# Redesigning a nanobody against an archaeal winged-helix protein

A methionine, with its flexible, sulfur-containing side chain, sits one place from the end of this target, an ArnR1-like winged helix-turn-helix domain-containing protein from a Candidatus Bathyarchaeota archaeon. The binder was a nanobody, and each candidate was made from the best design so far, the incumbent. Every structure and binding outcome here is a prediction, with no laboratory measurement behind it.

Target sequence: MAVNKSSGNSHRGRLDIISDILEASRRKVRKTQLMYRCNLSFKQVEHYLGFLLERKLLCHVDGDPCTFKITSKGERFLQAYKSLLRLMG

Starting nanobody: QVQLQESGGGLVQAGGSLRLSCAASGRTDSIYAMGWFRQAPGKEREFVAAVLLDSGRTYYADSVKGRFTISRDNAKNTVFLQMNSLKPEDTAVYYCAGFELSIDVDDVIPEFYWGKGTQVTVSS

This is the structural model for those sequences.
């Protein structure tokens, strides 16, 4: 039986989810692709996209409100987060 | 700024228990994780346990799994380390740590806050 990725999400923290979204958005991506790739419900993806756009970790591309890509600030977030995880072993 | 205040250290016989506390004060609303590190004489500081304040997910070093439990209060301003079945090799200075990622206008900066440490000595 295939492992349900949604079960894994119940144990992820907010930073893990943000990191997953930013990793998936290194190339431009659409909202539905993020839902599938990151194991997110519609409510979750709307919530995290709002946060990421507000903090400028993610941006819209091609003038399309449904297409996103990581910013340089988002890349720095990923680097900082990985450094934090190294301290936790 | 975040300030961390530790308590609960002391001398205990092998097989005994201690409970460490760490209270965070100041601007605590952006702290994402809190935890414990320890440093024995002549050794590097090592990770012991941590909890993510959002999810409650916990992490433990292999050497303490099953013996130590990290927990937090409802306000997520205080974390506890329950240390059971203590061994002489658990003797160390225990440091509370707070972790945040500050997202300002132009940058993302990890911020690390350390307590002053509390001595735990386990006699054989």
């Amino acid at each position: 039986m295939a492992v349900n990725k949604s079960s894994g999400n119940s144990h992820r923290g907010r930073l893990d989810i943000i990191s997953d979204i930013l990793e998936a958005s290194r190339r431009k991506v659409r909202k539905t692709q993020l839902m599938y790739r990151c194991n997110l419900s519609f409510k979750q993806v709307e919530h995290y996209l709002g946060f990421l756009l507000e903090r400028k970790l993610l941006c819209h591309v091609d003038g399309d409100p449904c297409t996103f890509k990581i910013t340089s600030k988002g890349e720095r977030f990923l680097q900082a987060y990985k450094s934090l995880l190294r301290l936790m072993g | 700024q975040v300030q961390l205040q530790e308590s609960g250290g002391g001398l205990v016989q092998a097989g005994g228990s201690l409970r460490l506390s760490c209270a965070a004060s100041g601007r605590t609303d952006s702290i994402y994780a809190m935890g414990w590190f320890r440093q024995a004489p002549g050794k590097e500081r090592e990770f012991v346990a941590a909890v993510l304040l959002d999810s409650g997910r916990t992490y433990y070093a292999d050497s303490v799994k099953g013996r130590f439990t990290i927990s937090r209060d409802n306000a997520k301003n205080t974390v506890f380390l329950q240390m059971n079945s203590l061994k002489p090799e658990d003797t160390a200075v225990y440091y509370c740590a707070g972790f945040e990622l500050s997202i300002d206008v132009d940058d993302v900066i990890p911020e690390f806050y350390w307590g002053k440490g509390t001595q735990v000595t386990v006699s054989s």

Residues are numbered sequentially along each chain, without an antibody scheme. Replacements always refer to the nanobody, whose starting version had no reliably modelled position on the target.

## Phe99Glu

Phe99Glu, in CDR3, gave a poorer predicted binder. An aromatic ring became an acid, but neither version docked convincingly, so contacts could not explain the decline.

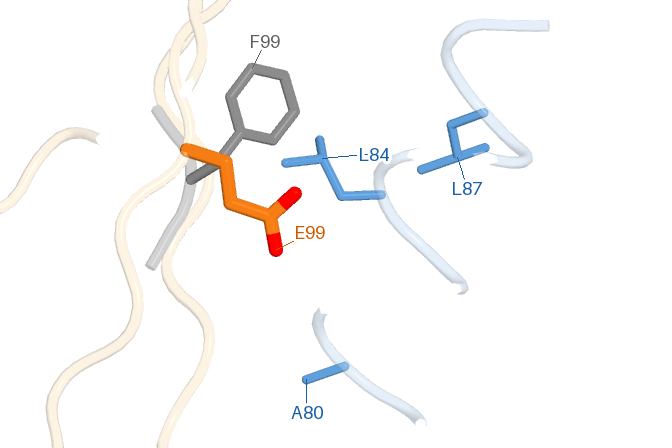
Phe99Glu near target Ala80, Leu84 and Leu87, with the old side chain gray, the new one orange and target residues blue. In every panel, a dashed line is a polar contact in that particular model; the text goes by what most predictions agree on, which may be fewer bonds.

## Arg57Gly + Phe99Leu + Asp106Gly + Asp107Val

With Arg57Gly in CDR2 and Phe99Leu + Asp106Gly + Asp107Val in CDR3, the nanobody was less likely to bind, by the model. Three charges and a ring were removed, and the pose stayed too uncertain to interpret.

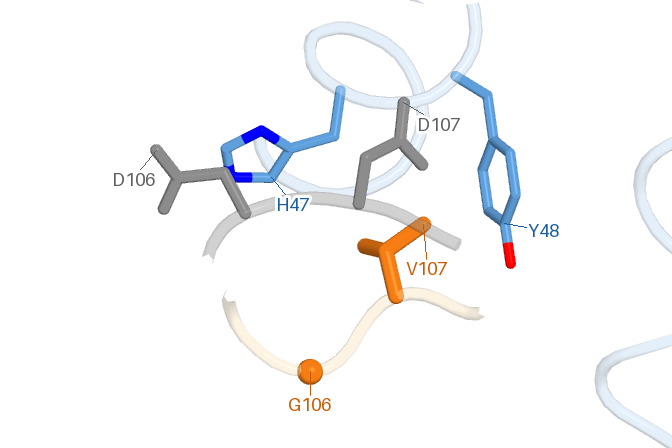
Asp107Val and Asp106Gly near target His47 and Tyr48, with the old binder laid onto the new pose.

## Ile103Ser

Ile103Ser was expected to be a weaker binder. It made a hydrophobic CDR3 residue small and polar, again without a trustworthy complex to show why that mattered.

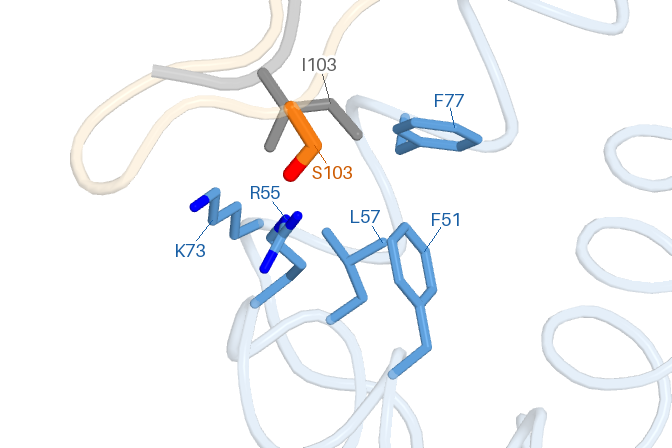
Ile103Ser with target Phe51, Arg55, Leu57, Lys73 and Phe77.

## Tyr32Phe

Tyr32Phe, in CDR1, produced a better predicted binder and became the incumbent. A well-defined pose emerged, with the new ring nestled against target Leu15, Tyr81, Leu84 and Met88. Only a hydroxyl had been removed, which suggests that this greasy patch had no good place for a polar tip.

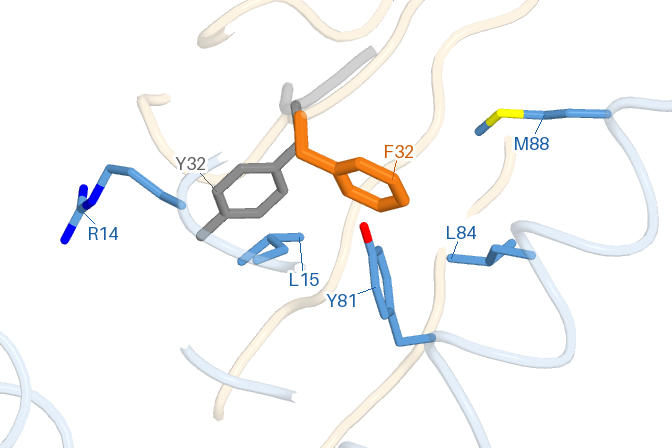
Tyr32Phe among target Arg14, Leu15, Tyr81, Leu84 and Met88.

## Asp54Phe + Pro110Val

Asp54Phe + Pro110Val made binding far less likely, by the model. In CDR2, Asp54 had grazed target Arg14, while CDR3's Pro110 had rested on target Ala80 and Leu84. The candidate had no dependable pose. Losing an acid beside an arginine could have contributed, as could losing proline's constraint on the loop.

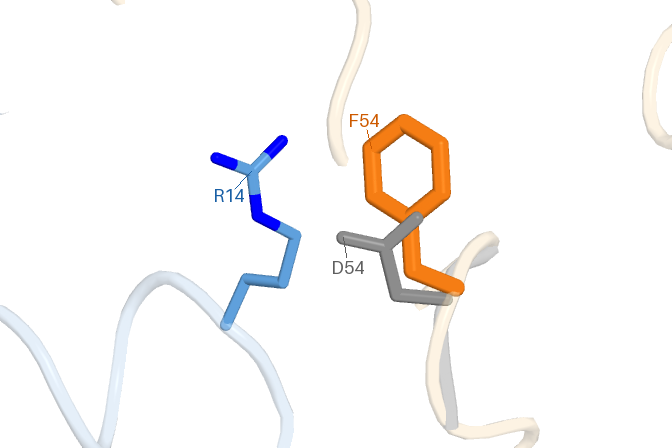
Asp54Phe beside target Arg14, with the variant laid onto the earlier design's pose.

## Asp107Tyr

The CDR3 replacement Asp107Tyr was a poorer predicted binder. The aspartate had lain against target Arg76 and formed a salt bridge with it, whereas the tyrosine only brushed target Lys73. The extra bulk apparently could not repay the lost charge pair.

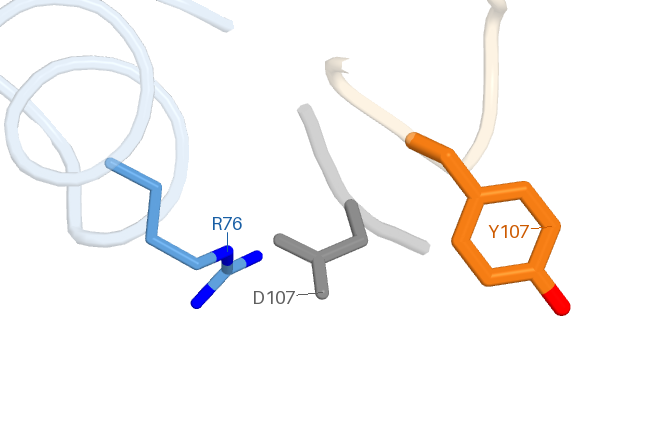
Asp107Tyr beside target Arg76.

## Phe32Ile + Tyr59Arg + Phe99Thr + Phe112Tyr

Phe32Ile + Tyr59Arg + Phe99Thr + Phe112Tyr was expected to be a much weaker binder. Besides Phe32's patch, these positions had covered the target's tail: Tyr59 touched Met88, Phe99 met Leu84, Leu87 and Met88, and Phe112 reached Leu87. The model could no longer place the nanobody with confidence. Stripping three rings and adding polarity probably spoiled the hydrophobic fit, though no single replacement could be blamed.

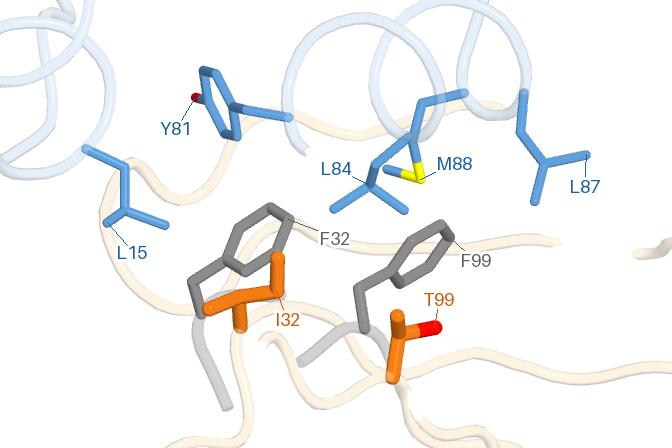
Phe32Ile and Phe99Thr with target Leu15, Tyr81, Leu84, Leu87 and Met88.

## Tyr59Trp

Tyr59Trp, in CDR2, left the nanobody less likely to bind, by the model. The larger ring contacted target Leu85 in place of Met88, and the nanobody's Phe32 and Leu52 also lost hold of that methionine. Tryptophan seems to have disturbed the fit of several neighbors.

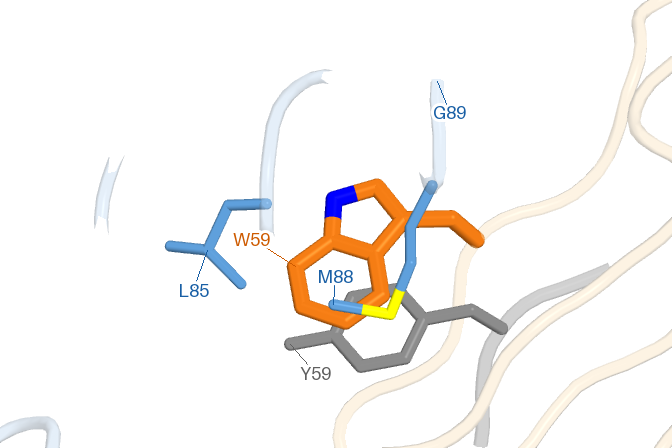
Tyr59Trp near target Leu85, Met88 and Gly89.

## Asp54Glu + Pro110Asn

Asp54Glu + Pro110Asn gave a far better predicted binder and took over as incumbent. Where aspartate had only skimmed target Arg14, glutamate lay against Gly13 and Arg14 and hydrogen-bonded to the arginine's backbone. Its extra methylene plausibly supplied the reach, although the two replacements were not tested separately.

Asn110 kept proline's contact with target Ala80 but not Leu84. Elsewhere, the nanobody's Ile103 gained target Ile18, while Phe32 slipped away from target Leu84 and Met88.

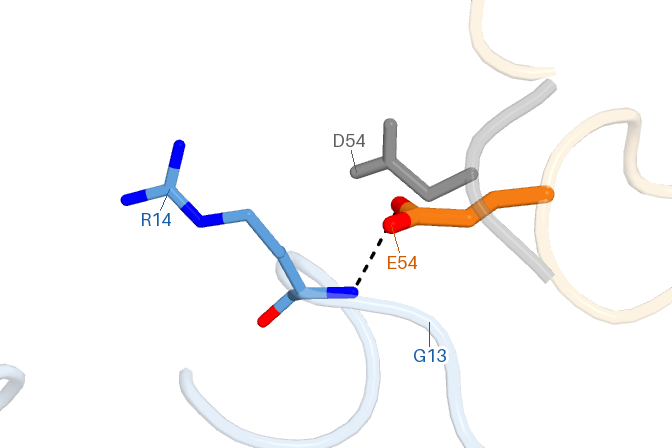
Asp54Glu beside target Gly13 and Arg14.

## Asp104Ser + Val105Leu + Asn110Ala + Phe112Val

Asp104Ser + Val105Leu + Asn110Ala + Phe112Val, all in CDR3, was expected to be a stronger binder and became the incumbent. Positions 104 and 105 kept their backbone hydrogen bonds to target Lys73, and the longer Leu105 added contact with target Arg55. Position 110 moved from target Ala80 to Leu84, while Val112 only grazed the Leu84 and Leu87 that phenylalanine had covered.

Phe32 regained target Leu84 and Met88, and Phe99 picked up Leu87, though Leu101 lost Leu84 and Ile103 lost Ile18. The gain may have reflected this broader resettling, and belonged to the four replacements together.

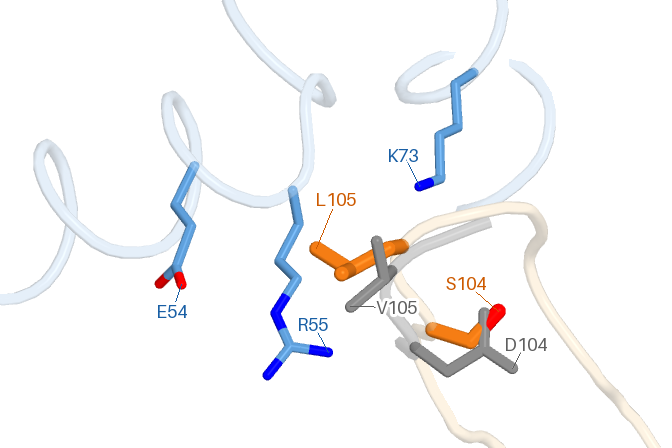
Val105Leu and Asp104Ser near the target's Glu54, Arg55 and Lys73.

## Phe99Leu + Ala110Ile + Glu111Pro + Val112Thr

A much poorer predicted binder came from Phe99Leu + Ala110Ile + Glu111Pro + Val112Thr. Leu99 kept target Leu84 but gave up Leu87 and Met88. Ile110 added target Ala80, while positions 111 and 112 lost their faint contacts.

The nanobody's Phe32 and Ala33 also left target Met88, and Phe47 left Gly89. New contacts from Leu52 to target Leu85 and Tyr59 to Gly89 apparently did not compensate for uncovering the methionine.

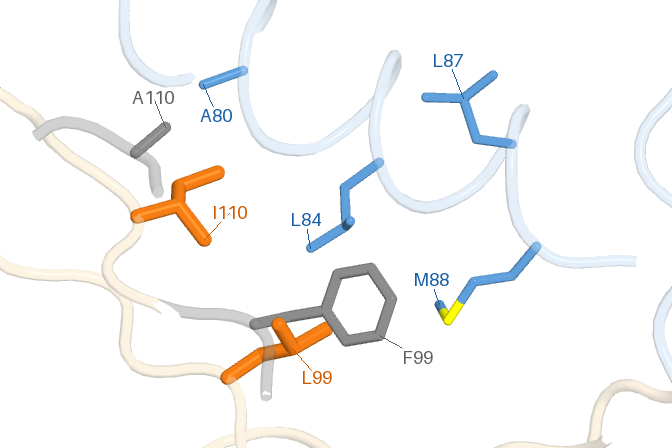
Phe99Leu and Ala110Ile with target Ala80, Leu84, Leu87 and Met88.

## Leu101Thr

Leu101Thr, in CDR3, was expected to be a weaker binder. Leucine had spanned target Leu15, Phe77 and Tyr81, but threonine missed Tyr81. It was probably too short and polar for this hydrophobic hollow.

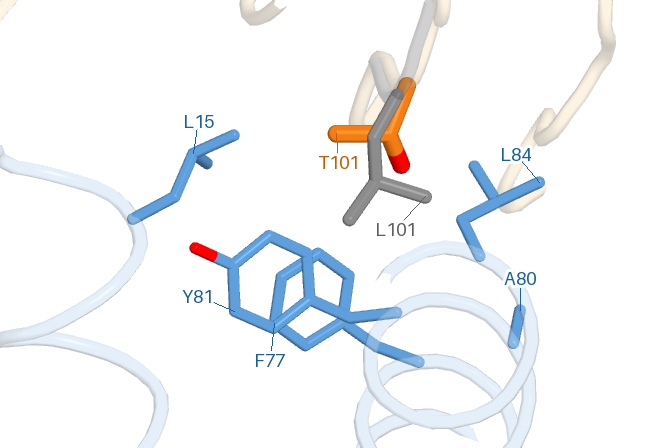
Leu101Thr among target Leu15, Phe77, Ala80, Tyr81 and Leu84.

## Glu54Trp + Phe99Asn + Leu101Val + Val108Leu

By the model, Glu54Trp + Phe99Asn + Leu101Val + Val108Leu was far less likely to bind. In the incumbent, the nanobody's Glu54 made a salt bridge with target Arg14 and backbone hydrogen bonds involving His11 and Arg14. Phe99 and Leu101 supplied hydrophobic contact, and Val108 leaned on target Lys73 and Phe77. No credible pose survived, perhaps because polar and hydrophobic anchors changed together.

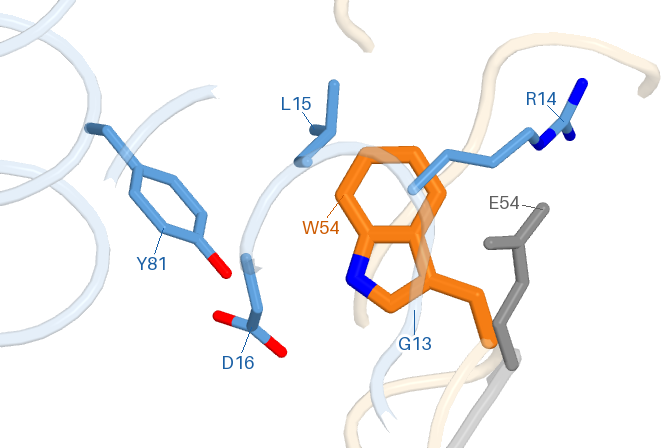
Glu54Trp near target Gly13, Arg14, Leu15, Asp16 and Tyr81, with the variant laid onto the earlier design's pose.

## Leu101Tyr

Leu101Tyr alone made a far poorer predicted binder. Leucine's fit against target Leu15, Phe77 and Tyr81 gave way to an uncertain placement of the whole nanobody. A rigid ring with a hydroxyl was presumably too bulky or too polar for the hollow.

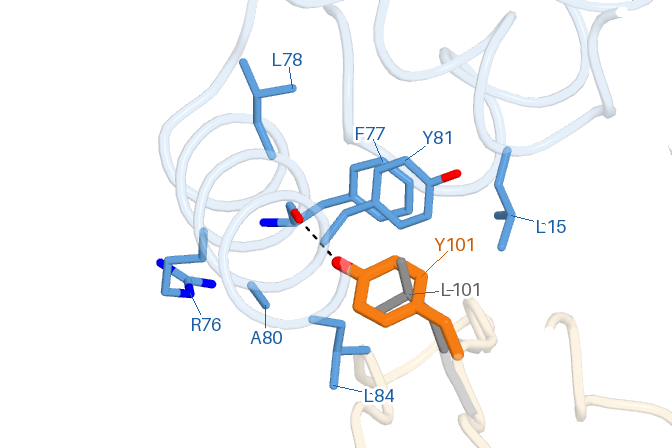
Leu101Tyr among target Leu15, Arg76, Phe77, Leu78, Ala80, Tyr81 and Leu84.

## Phe32Arg + Leu52Thr

Phe32Arg + Leu52Thr was expected to be a much weaker binder. Arg32 retained only target Leu15 from phenylalanine's patch, and Thr52, in CDR2, scarcely reached the Met88 that leucine had pressed against. The nanobody's Glu54 also lost its backbone hydrogen bond to target His11. Both replacements put polar groups against a hydrophobic surface, a likely cause of the drop.

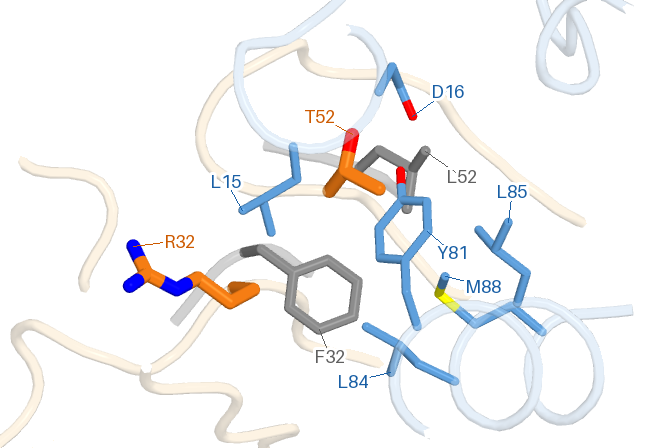
Phe32Arg and Leu52Thr with target Leu15, Asp16, Tyr81, Leu84, Leu85 and Met88.

## Leu101Met + Leu105Lys

Leu101Met + Leu105Lys was about as likely to bind as the incumbent, by the model, and was not carried forward. Flexible, nonpolar Met101 kept leucine's partners and added target Ala80 and Leu84. Lys105 preserved the backbone hydrogen bond to target Lys73 but lost contact with the like-charged Arg55. The effects may have cancelled, or both may have been small.

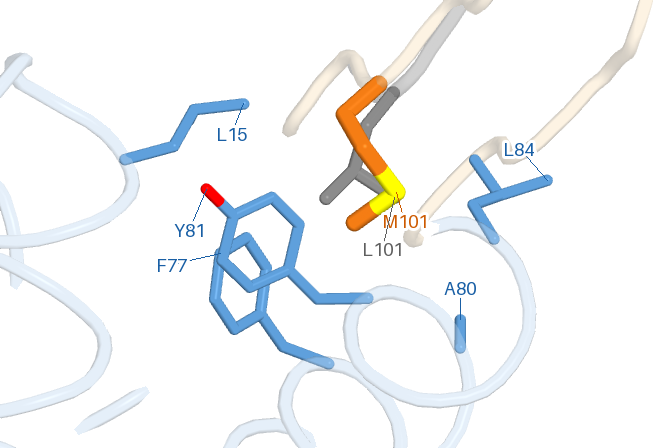
Leu101Met among target Leu15, Phe77, Ala80, Tyr81 and Leu84.

## The resulting design

The best design carried Tyr32Phe + Asp54Glu + Asp104Ser + Val105Leu + Pro110Ala + Phe112Val relative to the start. It was a far better predicted binder, with a confidently modelled interface.

Final nanobody: QVQLQESGGGLVQAGGSLRLSCAASGRTDSIFAMGWFRQAPGKEREFVAAVLLESGRTYYADSVKGRFTISRDNAKNTVFLQMNSLKPEDTAVYYCAGFELSISLDDVIAEVYWGKGTQVTVSS

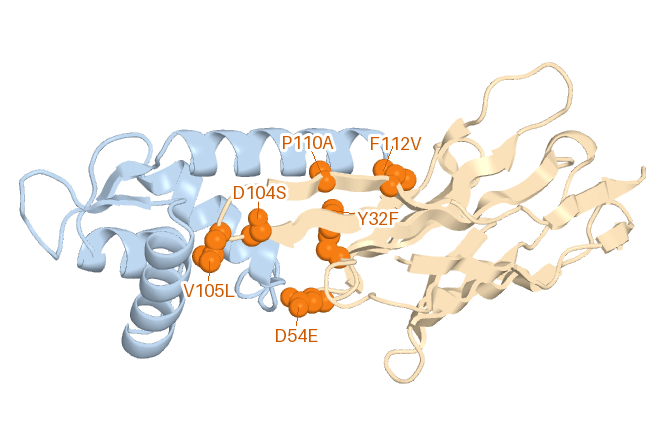
The whole final complex, with the target pale blue, the binder pale orange and side chains that differ from the start as orange spheres.

## What this target wants from a binder

The predictions favored a close hydrophobic cover over target Leu15, Tyr81, Leu84, Leu87 and Met88. Nanobody Phe32 and Phe99 supplied much of it, with Ala33, Ala50, Leu52, Tyr59 and framework Phe47 surrounding the methionine and framework Phe37 meeting Leu87. Position 101 suited a medium, nonpolar chain, leucine or possibly methionine. Ile103 extended the cover to target Phe51, Arg55, Leu57 and Phe77, with Val108 also on Phe77.

At the edges, the favored design placed glutamate at nanobody position 54 to meet target Arg14. It kept Asp107, whose replacement had cost a salt bridge to target Arg76. Its CDR3 backbone hydrogen-bonded to target Arg55 and Lys73, and the Lys73 bonds tolerated different side chains at 104 and 105.

The predictions argued against polar groups at nanobody positions 32 and 101, and against tryptophan at 59. They also disfavored aromatics at 54 and every replacement of Phe99 tried, though that evidence came mostly from combined changes.